# An antibody against the surface loops of enamine/imine deaminase

The target was enamine/imine deaminase: MKTIINTVNAPAAIGPYSQANLANGVLYISGQIPVDPATGKLVEGIEKETHQVMKNLEAILTEAGMTFKNVVKASIFLKSMDDFAVMNDIYASYLDAESFPARETVQVSCLPKNVDIEISMIAHQD

The starting antibody Fv had these heavy (HC) and light (LC) variable domains: VH: QVQLVQSGAEVKKPGSSVKVSCKASGYSFTHFIFNWVRQAPGQGLEWMGRVIGHNGITDYAEKFKKRVTITADKSTSTAYMELSSLRSEDTAVYYCARESPDSFAFDYWGQGTLVTVSS VL: EIVLTQSPDFQSVTPKEKVTITCSANSALKEVYWYQQKPDQSPKLWVHGTSNLESGVPSRFSGSGSGTDFTLTINSLEAEDAATYYCHHGDSDLATFGGGTKVEIK

Predicted complex (target, then binder):
Amino acid sequence: MKTIINTVNAPAAIGPYSQANLANGVLYISGQIPVDPATGKLVEGIEKETHQVMKNLEAILTEAGMTFKNVVKASIFLKSMDDFAVMNDIYASYLDAESFPARETVQVSCLPKNVDIEISMIAHQD
Amino acid sequence: QVQLVQSGAEVKKPGSSVKVSCKASGYSFTHFIFNWVRQAPGQGLEWMGRVIGHNGITDYAEKFKKRVTITADKSTSTAYMELSSLRSEDTAVYYCARESPDSFAFDYWGQGTLVTVSS
Amino acid sequence: EIVLTQSPDFQSVTPKEKVTITCSANSALKEVYWYQQKPDQSPKLWVHGTSNLESGVPSRFSGSGSGTDFTLTINSLEAEDAATYYCHHGDSDLATFGGGTKVEIK
Repeated sequence: MKTIINTVNAPAAIGPYSQANLANGVLYISGQIPVDPATGKLVEGIEKETHQVMKNLEAILTEAGMTFKNVVKASIFLKSMDDFAVMNDIYASYLDAESFPARETVQVSCLPKNVDIEISMIAHQD
Repeated sequence: QVQLVQSGAEVKKPGSSVKVSCKASGYSFTHFIFNWVRQAPGQGLEWMGRVIGHNGITDYAEKFKKRVTITADKSTSTAYMELSSLRSEDTAVYYCARESPDSFAFDYWGQGTLVTVSS
Repeated sequence: EIVLTQSPDFQSVTPKEKVTITCSANSALKEVYWYQQKPDQSPKLWVHGTSNLESGVPSRFSGSGSGTDFTLTINSLEAEDAATYYCHHGDSDLATFGGGTKVEIK
């Protein structure tokens, strides 16, 4: 049995997906792109993009009663690995250094809406 | 499958307004980004503006900004384009198109609505 | 403001010959989209992301380019390819089209 997680504080789903699904204490969060949920518009530039993606993830975690401390796996997709250092510094600033999730970071040919970054997360309830 | 069905052709007098509808149907998960594009006889495609169906936020081309109003009814998946102060050069086919969720391409187009402006 | 300039405006081409359509922007773009429009029909998305053919588009079509210069190519023109082709660029704020290129069979 799964519970669909939905919040107005993250971008609305505009396709055949949920913002997240909670099943057996595990939260599966859809990949977040840098859409500002208040305006529906993309932010631009890897610094602003990474901040917006992390804020979107945080809003979904909060709706499920969780925080970044609950995150066990993060998957990071970059348009260019040249952005890695800037992305990594900002990503780390949202997390507890004592409890980093497992992670992969890969370069891809293209992302939805031609953005520079997408991040998905899996989180476990305490 | 996604389908966009527009309202029928209209004949209007200069100085009046026209409101064209575009109903989305088929497989869709409630939210649409609608774009309006017109094509005068023998001419190219001209973007007029768009509306985000979820929240009603609009962007208009500068040329039309003072005369166009684009709206969306989220509950019926229907977009509307109203063009005021019509002139003879506004005679055109008006298209609605869906912006792809994956890019900025327009992946589905309505059949077009001919608006003829004549005295 | 982004301006897309297509060239040529018109081509009349012998069957089986190569067709080249260019789309030039006044500033660098991440990508363009291409549409095919036949008389009295709505445009159809033909190529997305500069080079990705839509489902059902024959492999004789290809898209390429980067920066300010983009190309749609038909390697061996067929009668059914006679149409007007438009390039398009969009972002979260605005969209713009090129002027179109009409392709006819000679």

The site comprised target loop residues: Asn6, Ala12 to Tyr17, Pro37 to Leu42, and Pro112 to Asn114. Numbering runs sequentially along each chain, and antibody residues always carry HC or LC. Every structure and binding change here was computed from modelled interfaces, and none was measured.

## The CDR-H3 loop and its partners

The first step put aspartate in place of HC Ser103 and glutamine in place of HC Phe104, both in CDR-H3, and ranked worse than the start. Neither design could be placed reliably on the target, so contacts offered no explanation.

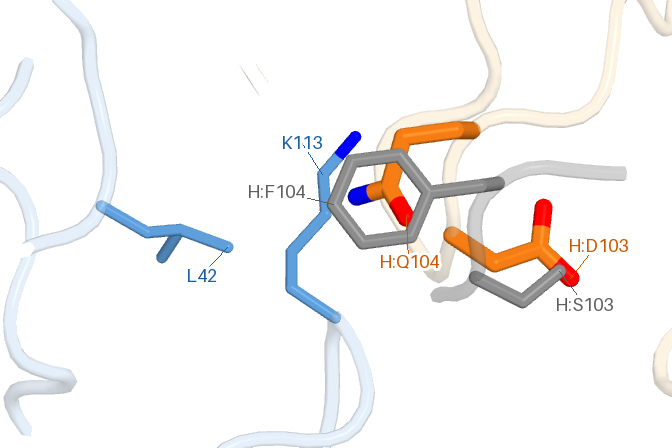
HC Asp103 and HC Gln104 with target Leu42 and Lys113; in close-ups, old side chains are gray, new ones orange and target residues blue. The close-ups each come from a single predicted structure, whose polar contacts are dashed; the description keeps to bonds found in a majority of the models.

Aspartate in place of HC Phe104, with isoleucine in place of LC Lys30 in CDR-L1, was disfavored by the calculation. The pair traded an aromatic ring for an acid and a positive charge for hydrocarbon, and the binding geometry remained uncertain.

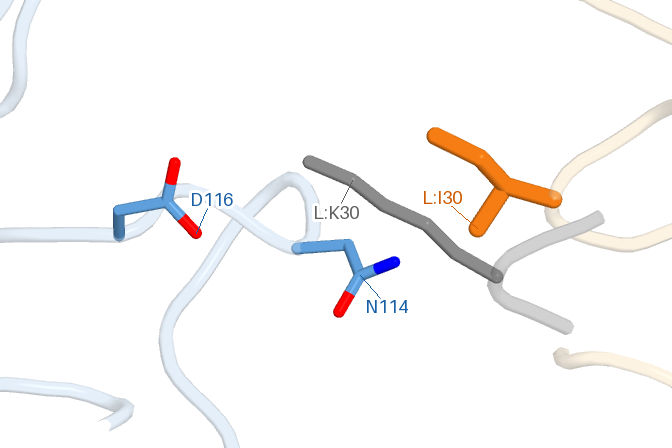
Isoleucine in place of LC Lys30, with target Asn114 and Asp116.

Threonine in place of HC Ile57 in CDR-H2, together with tyrosine in place of HC Phe104, gave a predicted loss. The ring survived this time, but there was still no dependable model to interpret.

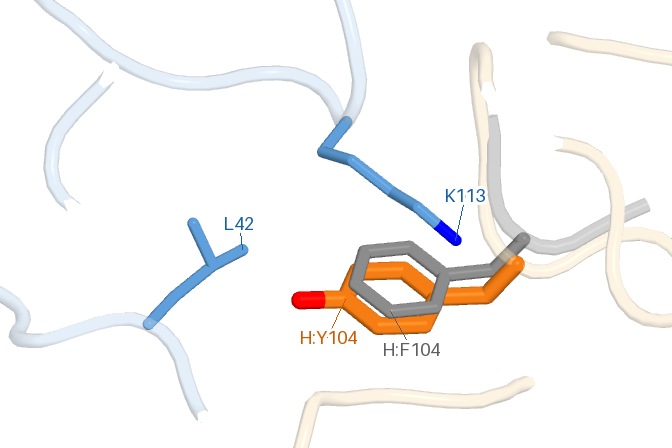
Tyrosine in place of HC Phe104, with target Leu42 and Lys113.

With proline in place of HC Glu99 and serine in place of HC Pro101, predicted affinity fell. Moving a proline changes where a loop can bend, though the placement stayed too uncertain to show a cause.

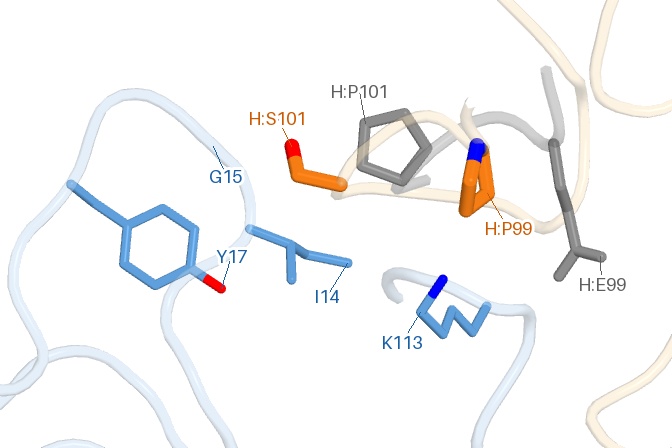
HC Pro99 and HC Ser101 with target Ile14, Gly15, Tyr17 and Lys113.

Aspartate in place of HC Pro101, on its own, ranked better and became the running best. A well-defined complex appeared, with the aspartate resting against target Ile14 and Gly15. It formed no salt bridge, so the benefit may have come from releasing proline's constraint on the backbone.

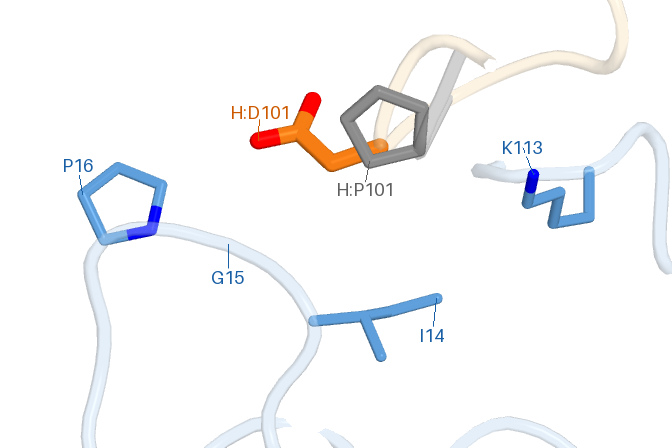
Aspartate in place of HC Pro101, with target Ile14, Gly15, Pro16 and Lys113.

## CDR-H1, CDR-H2 and the target loops

Histidine in place of HC Tyr27 and glutamate in place of HC Asp59 were together predicted to destabilize the complex. The tyrosine, in CDR-H1, had lain against target Gly15 and Pro16, while the aspartate, in CDR-H2, had formed a salt bridge with Lys41. The new design had no reliable placement, and either substitution could have been responsible.

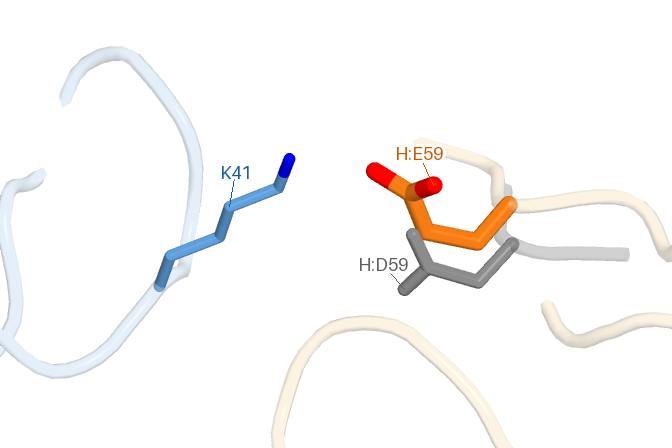
Glutamate in place of HC Asp59, with target Lys41.

Phenylalanine in place of HC Tyr27 also ranked worse. Without its hydroxyl, the ring no longer stayed against Gly15 and Pro16, suggesting that the polar tip helped position it. LC Lys30 gained a salt bridge to target Asp116 and LC Ser92 met Leu42, but these apparently did not compensate.

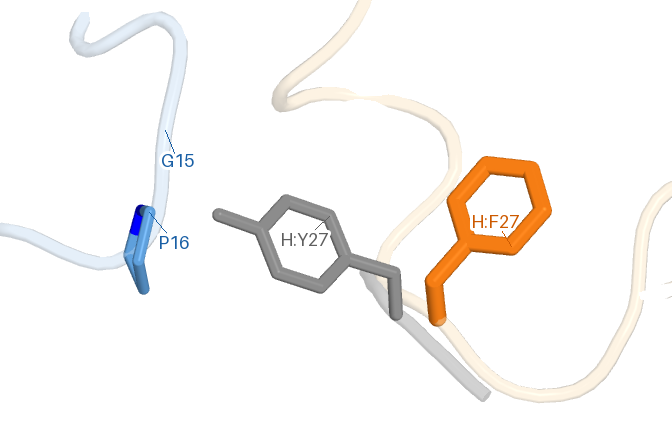
Phenylalanine in place of HC Tyr27, with target Gly15 and Pro16.

Aspartate in place of HC Thr30, with tyrosine in place of HC Phe32, brought a predicted gain, and both were carried forward. The aspartate only grazed target Ala13, as the threonine had. The tyrosine, however, settled against Gly15, where the phenylalanine had made no lasting contact; glycine's lack of a side chain lets a ring approach closely. HC His31 also gained a backbone-to-backbone hydrogen bond with Gly15, and LC Ser92 a hydrogen bond to the Leu42 backbone. This step alone could not divide the credit.

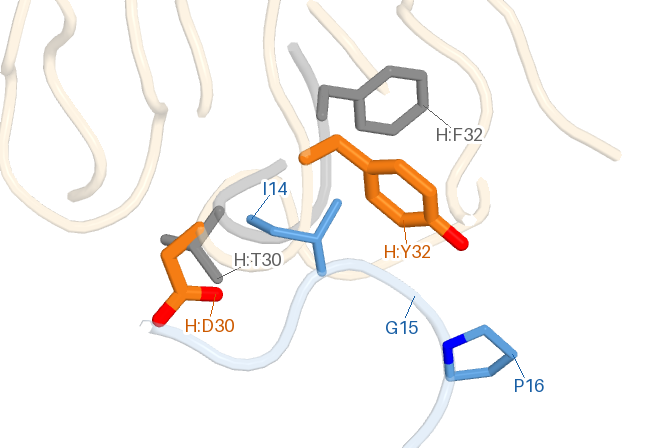
HC Asp30 and HC Tyr32 with target Ile14, Gly15 and Pro16.

## Around target Gly15 and Lys113

Arginine in place of LC Lys30 caused a large predicted loss. The lysine had leaned on target Asn114 and hydrogen-bonded to its backbone, whereas the arginine design could not be positioned with confidence. The charge was unchanged, so the broader guanidinium group perhaps did not fit.

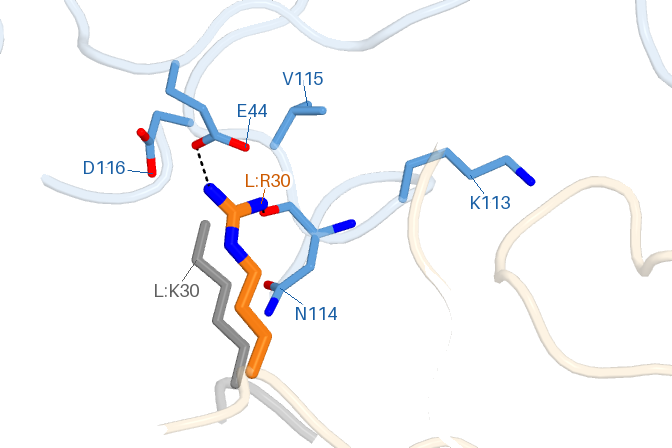
Arginine in place of LC Lys30, with target Lys113, Asn114 and Asp116.

Glutamate in place of HC His31, with isoleucine in place of HC Phe104, ranked far worse. The histidine had hydrogen-bonded to the backbone of target Ala13, Gly15 and Tyr17, and the phenylalanine had rested on Leu42 and Lys113. A carboxylate cannot donate hydrogen bonds as histidine can, and isoleucine lacks a flat face. Either change might explain why no defined complex remained.

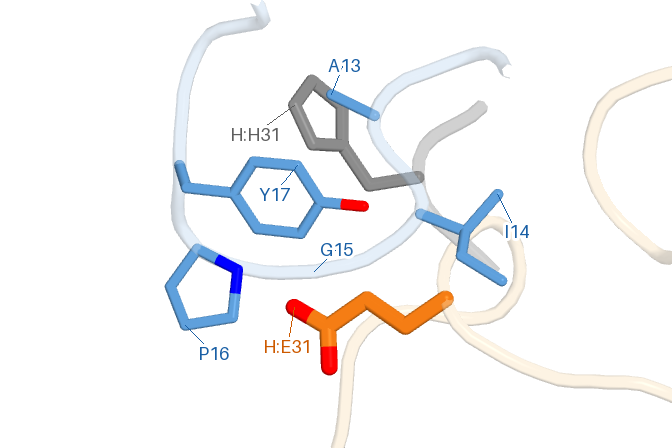
Glutamate in place of HC His31, with target Ala13 through Tyr17.

Predicted affinity fell sharply with arginine in place of HC Tyr32 and histidine in place of HC Ser103. The tyrosine had covered Gly15, and the serine's backbone had hydrogen-bonded to Lys113. Losing the ring or crowding CDR-H3 could each have hurt, but the resulting model was too uncertain to tell.

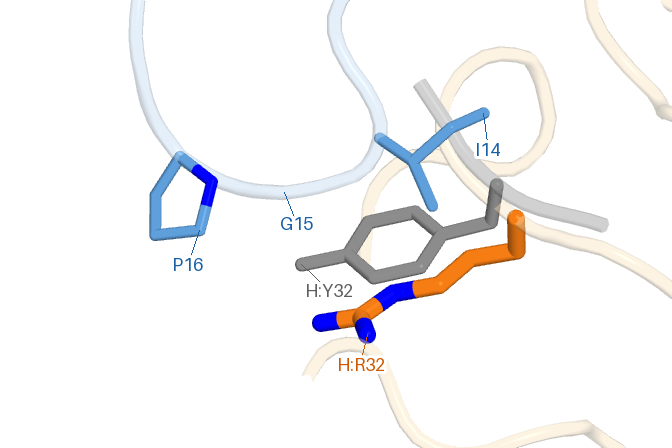
Arginine in place of HC Tyr32, with target Ile14, Gly15 and Pro16.

Threonine in place of HC His31 and serine in place of HC Phe104 were strongly disfavored, again leaving no trustworthy placement. These small side chains probably could not match the histidine's reach along the target backbone or the phenylalanine's coverage of Leu42 and Lys113. Here too, their effects could not be separated.

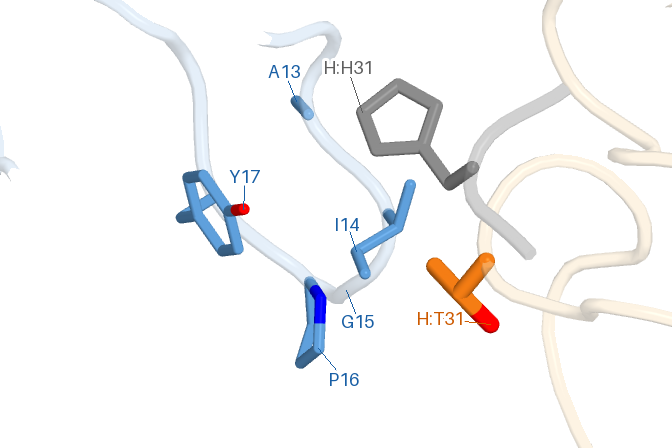
Threonine in place of HC His31, with target Ala13 through Tyr17.

## CDR-L3 and target Lys41

Asparagine in place of LC Asp93 ranked about the same, and the running best kept its aspartate. The salt bridge to target Lys41 became a hydrogen bond, suggesting that a neutral acceptor of similar shape served about as well as the charge.

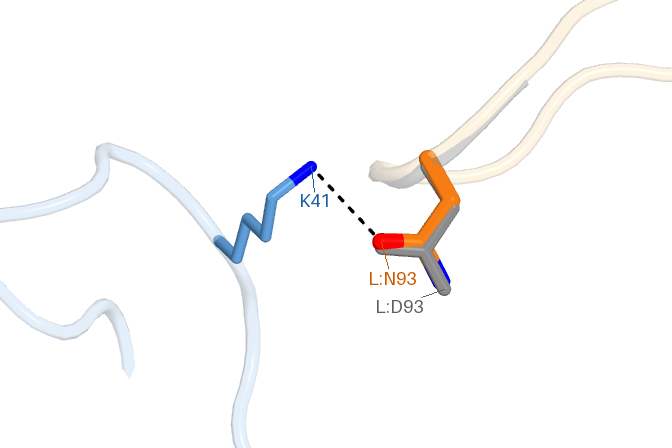
Asparagine in place of LC Asp93, with target Lys41.

## The heavy chain along target Ala12 to Tyr17

Glutamate in place of HC His54, with glutamate in place of HC Asp102, produced a large predicted gain, and this design became the running best. HC Glu54, in CDR-H2, lay against target Ala12 as the histidine had, and HC Glu102 kept the backbone-to-backbone hydrogen bond with Lys113. The contacts therefore did not explain the gain, and neither substitution was tried alone.

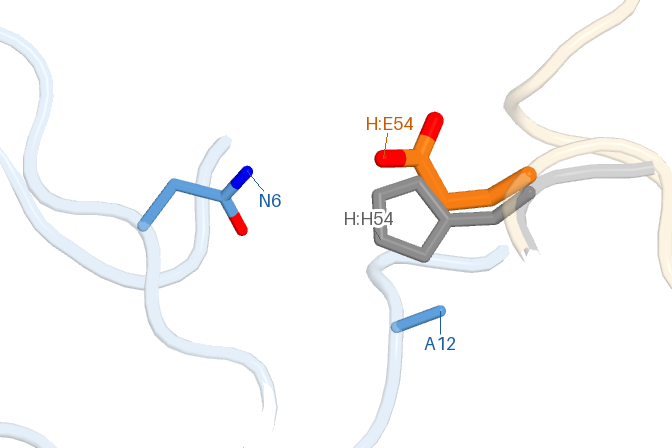
Glutamate in place of HC His54, with target Asn6 and Ala12.

Aspartate in place of HC Glu54 and leucine in place of HC Asp101 ranked worse. The shorter acid only brushed Ala12, while the leucine still met Ile14 and Gly15. Nearby, HC His31 lost its hydrogen bond to the Tyr17 backbone and HC Tyr32 slipped off Gly15. One or both substitutions seemed to have unsettled CDR-H1.

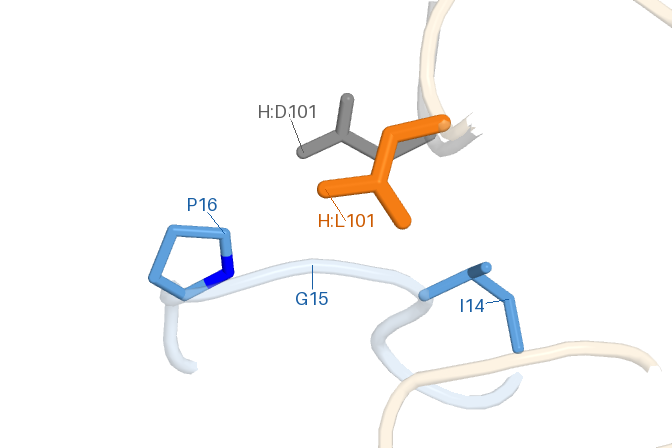
Leucine in place of HC Asp101, with target Ile14, Gly15 and Pro16.

Phenylalanine in place of HC Tyr32 was disfavored by the calculation. The ring lost its steady contact with Gly15, and HC His31 its bond to the Tyr17 backbone, although HC Tyr27 now met Pro16 and HC His31 met Ala13. Only a hydroxyl had been removed, which suggested that it helped seat the ring and that the tyrosine had contributed to the earlier paired gain.

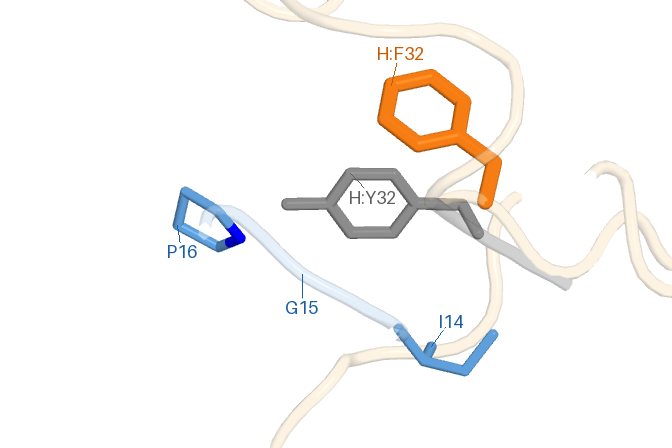
Phenylalanine in place of HC Tyr32, with target Ile14, Gly15 and Pro16.

## The whole interface

The best design overall carried HC Asp30, HC Tyr32, HC Glu54, HC Asp101 and HC Glu102, with the light chain unchanged. It ranked far better than the start and had a confidently modelled interface.

Its sequence was: VH: QVQLVQSGAEVKKPGSSVKVSCKASGYSFDHYIFNWVRQAPGQGLEWMGRVIGENGITDYAEKFKKRVTITADKSTSTAYMELSSLRSEDTAVYYCARESDESFAFDYWGQGTLVTVSS VL: EIVLTQSPDFQSVTPKEKVTITCSANSALKEVYWYQQKPDQSPKLWVHGTSNLESGVPSRFSGSGSGTDFTLTINSLEAEDAATYYCHHGDSDLATFGGGTKVEIK

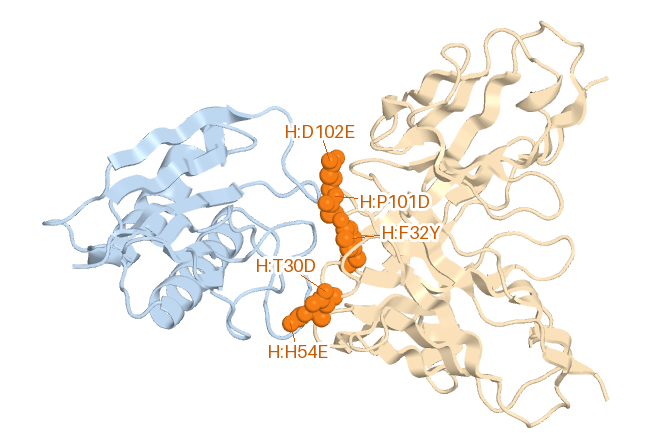
The final complex, with the target pale blue, the antibody pale orange and the substituted side chains as orange spheres.

Along target Ala12 to Tyr17, the predictions favored close contact and hydrogen bonds to the backbone. HC His31 supplied the bonds, tyrosine outranked phenylalanine at HC 32, and aspartate outranked proline at HC 101. HC Ile33 lay against Ile14, and HC Glu54 against Ala12.

Around the target's lysines, the favored design offered acids and other hydrogen-bond acceptors. HC Asp59 and LC Asp93 paired with Lys41, though asparagine sufficed at LC 93. HC Glu99 paired with Lys113, which also bonded to the CDR-H3 backbone. HC Phe104 covered Leu42 and Lys113, while LC Lys30 and LC Glu31 engaged Asn114.

The predictions argued against arginine at LC 30 and against removing the hydroxyl of HC Tyr27 or HC Tyr32. They also favored keeping HC His31 and HC Phe104, with less certainty, because those residues were only ever replaced in paired substitutions.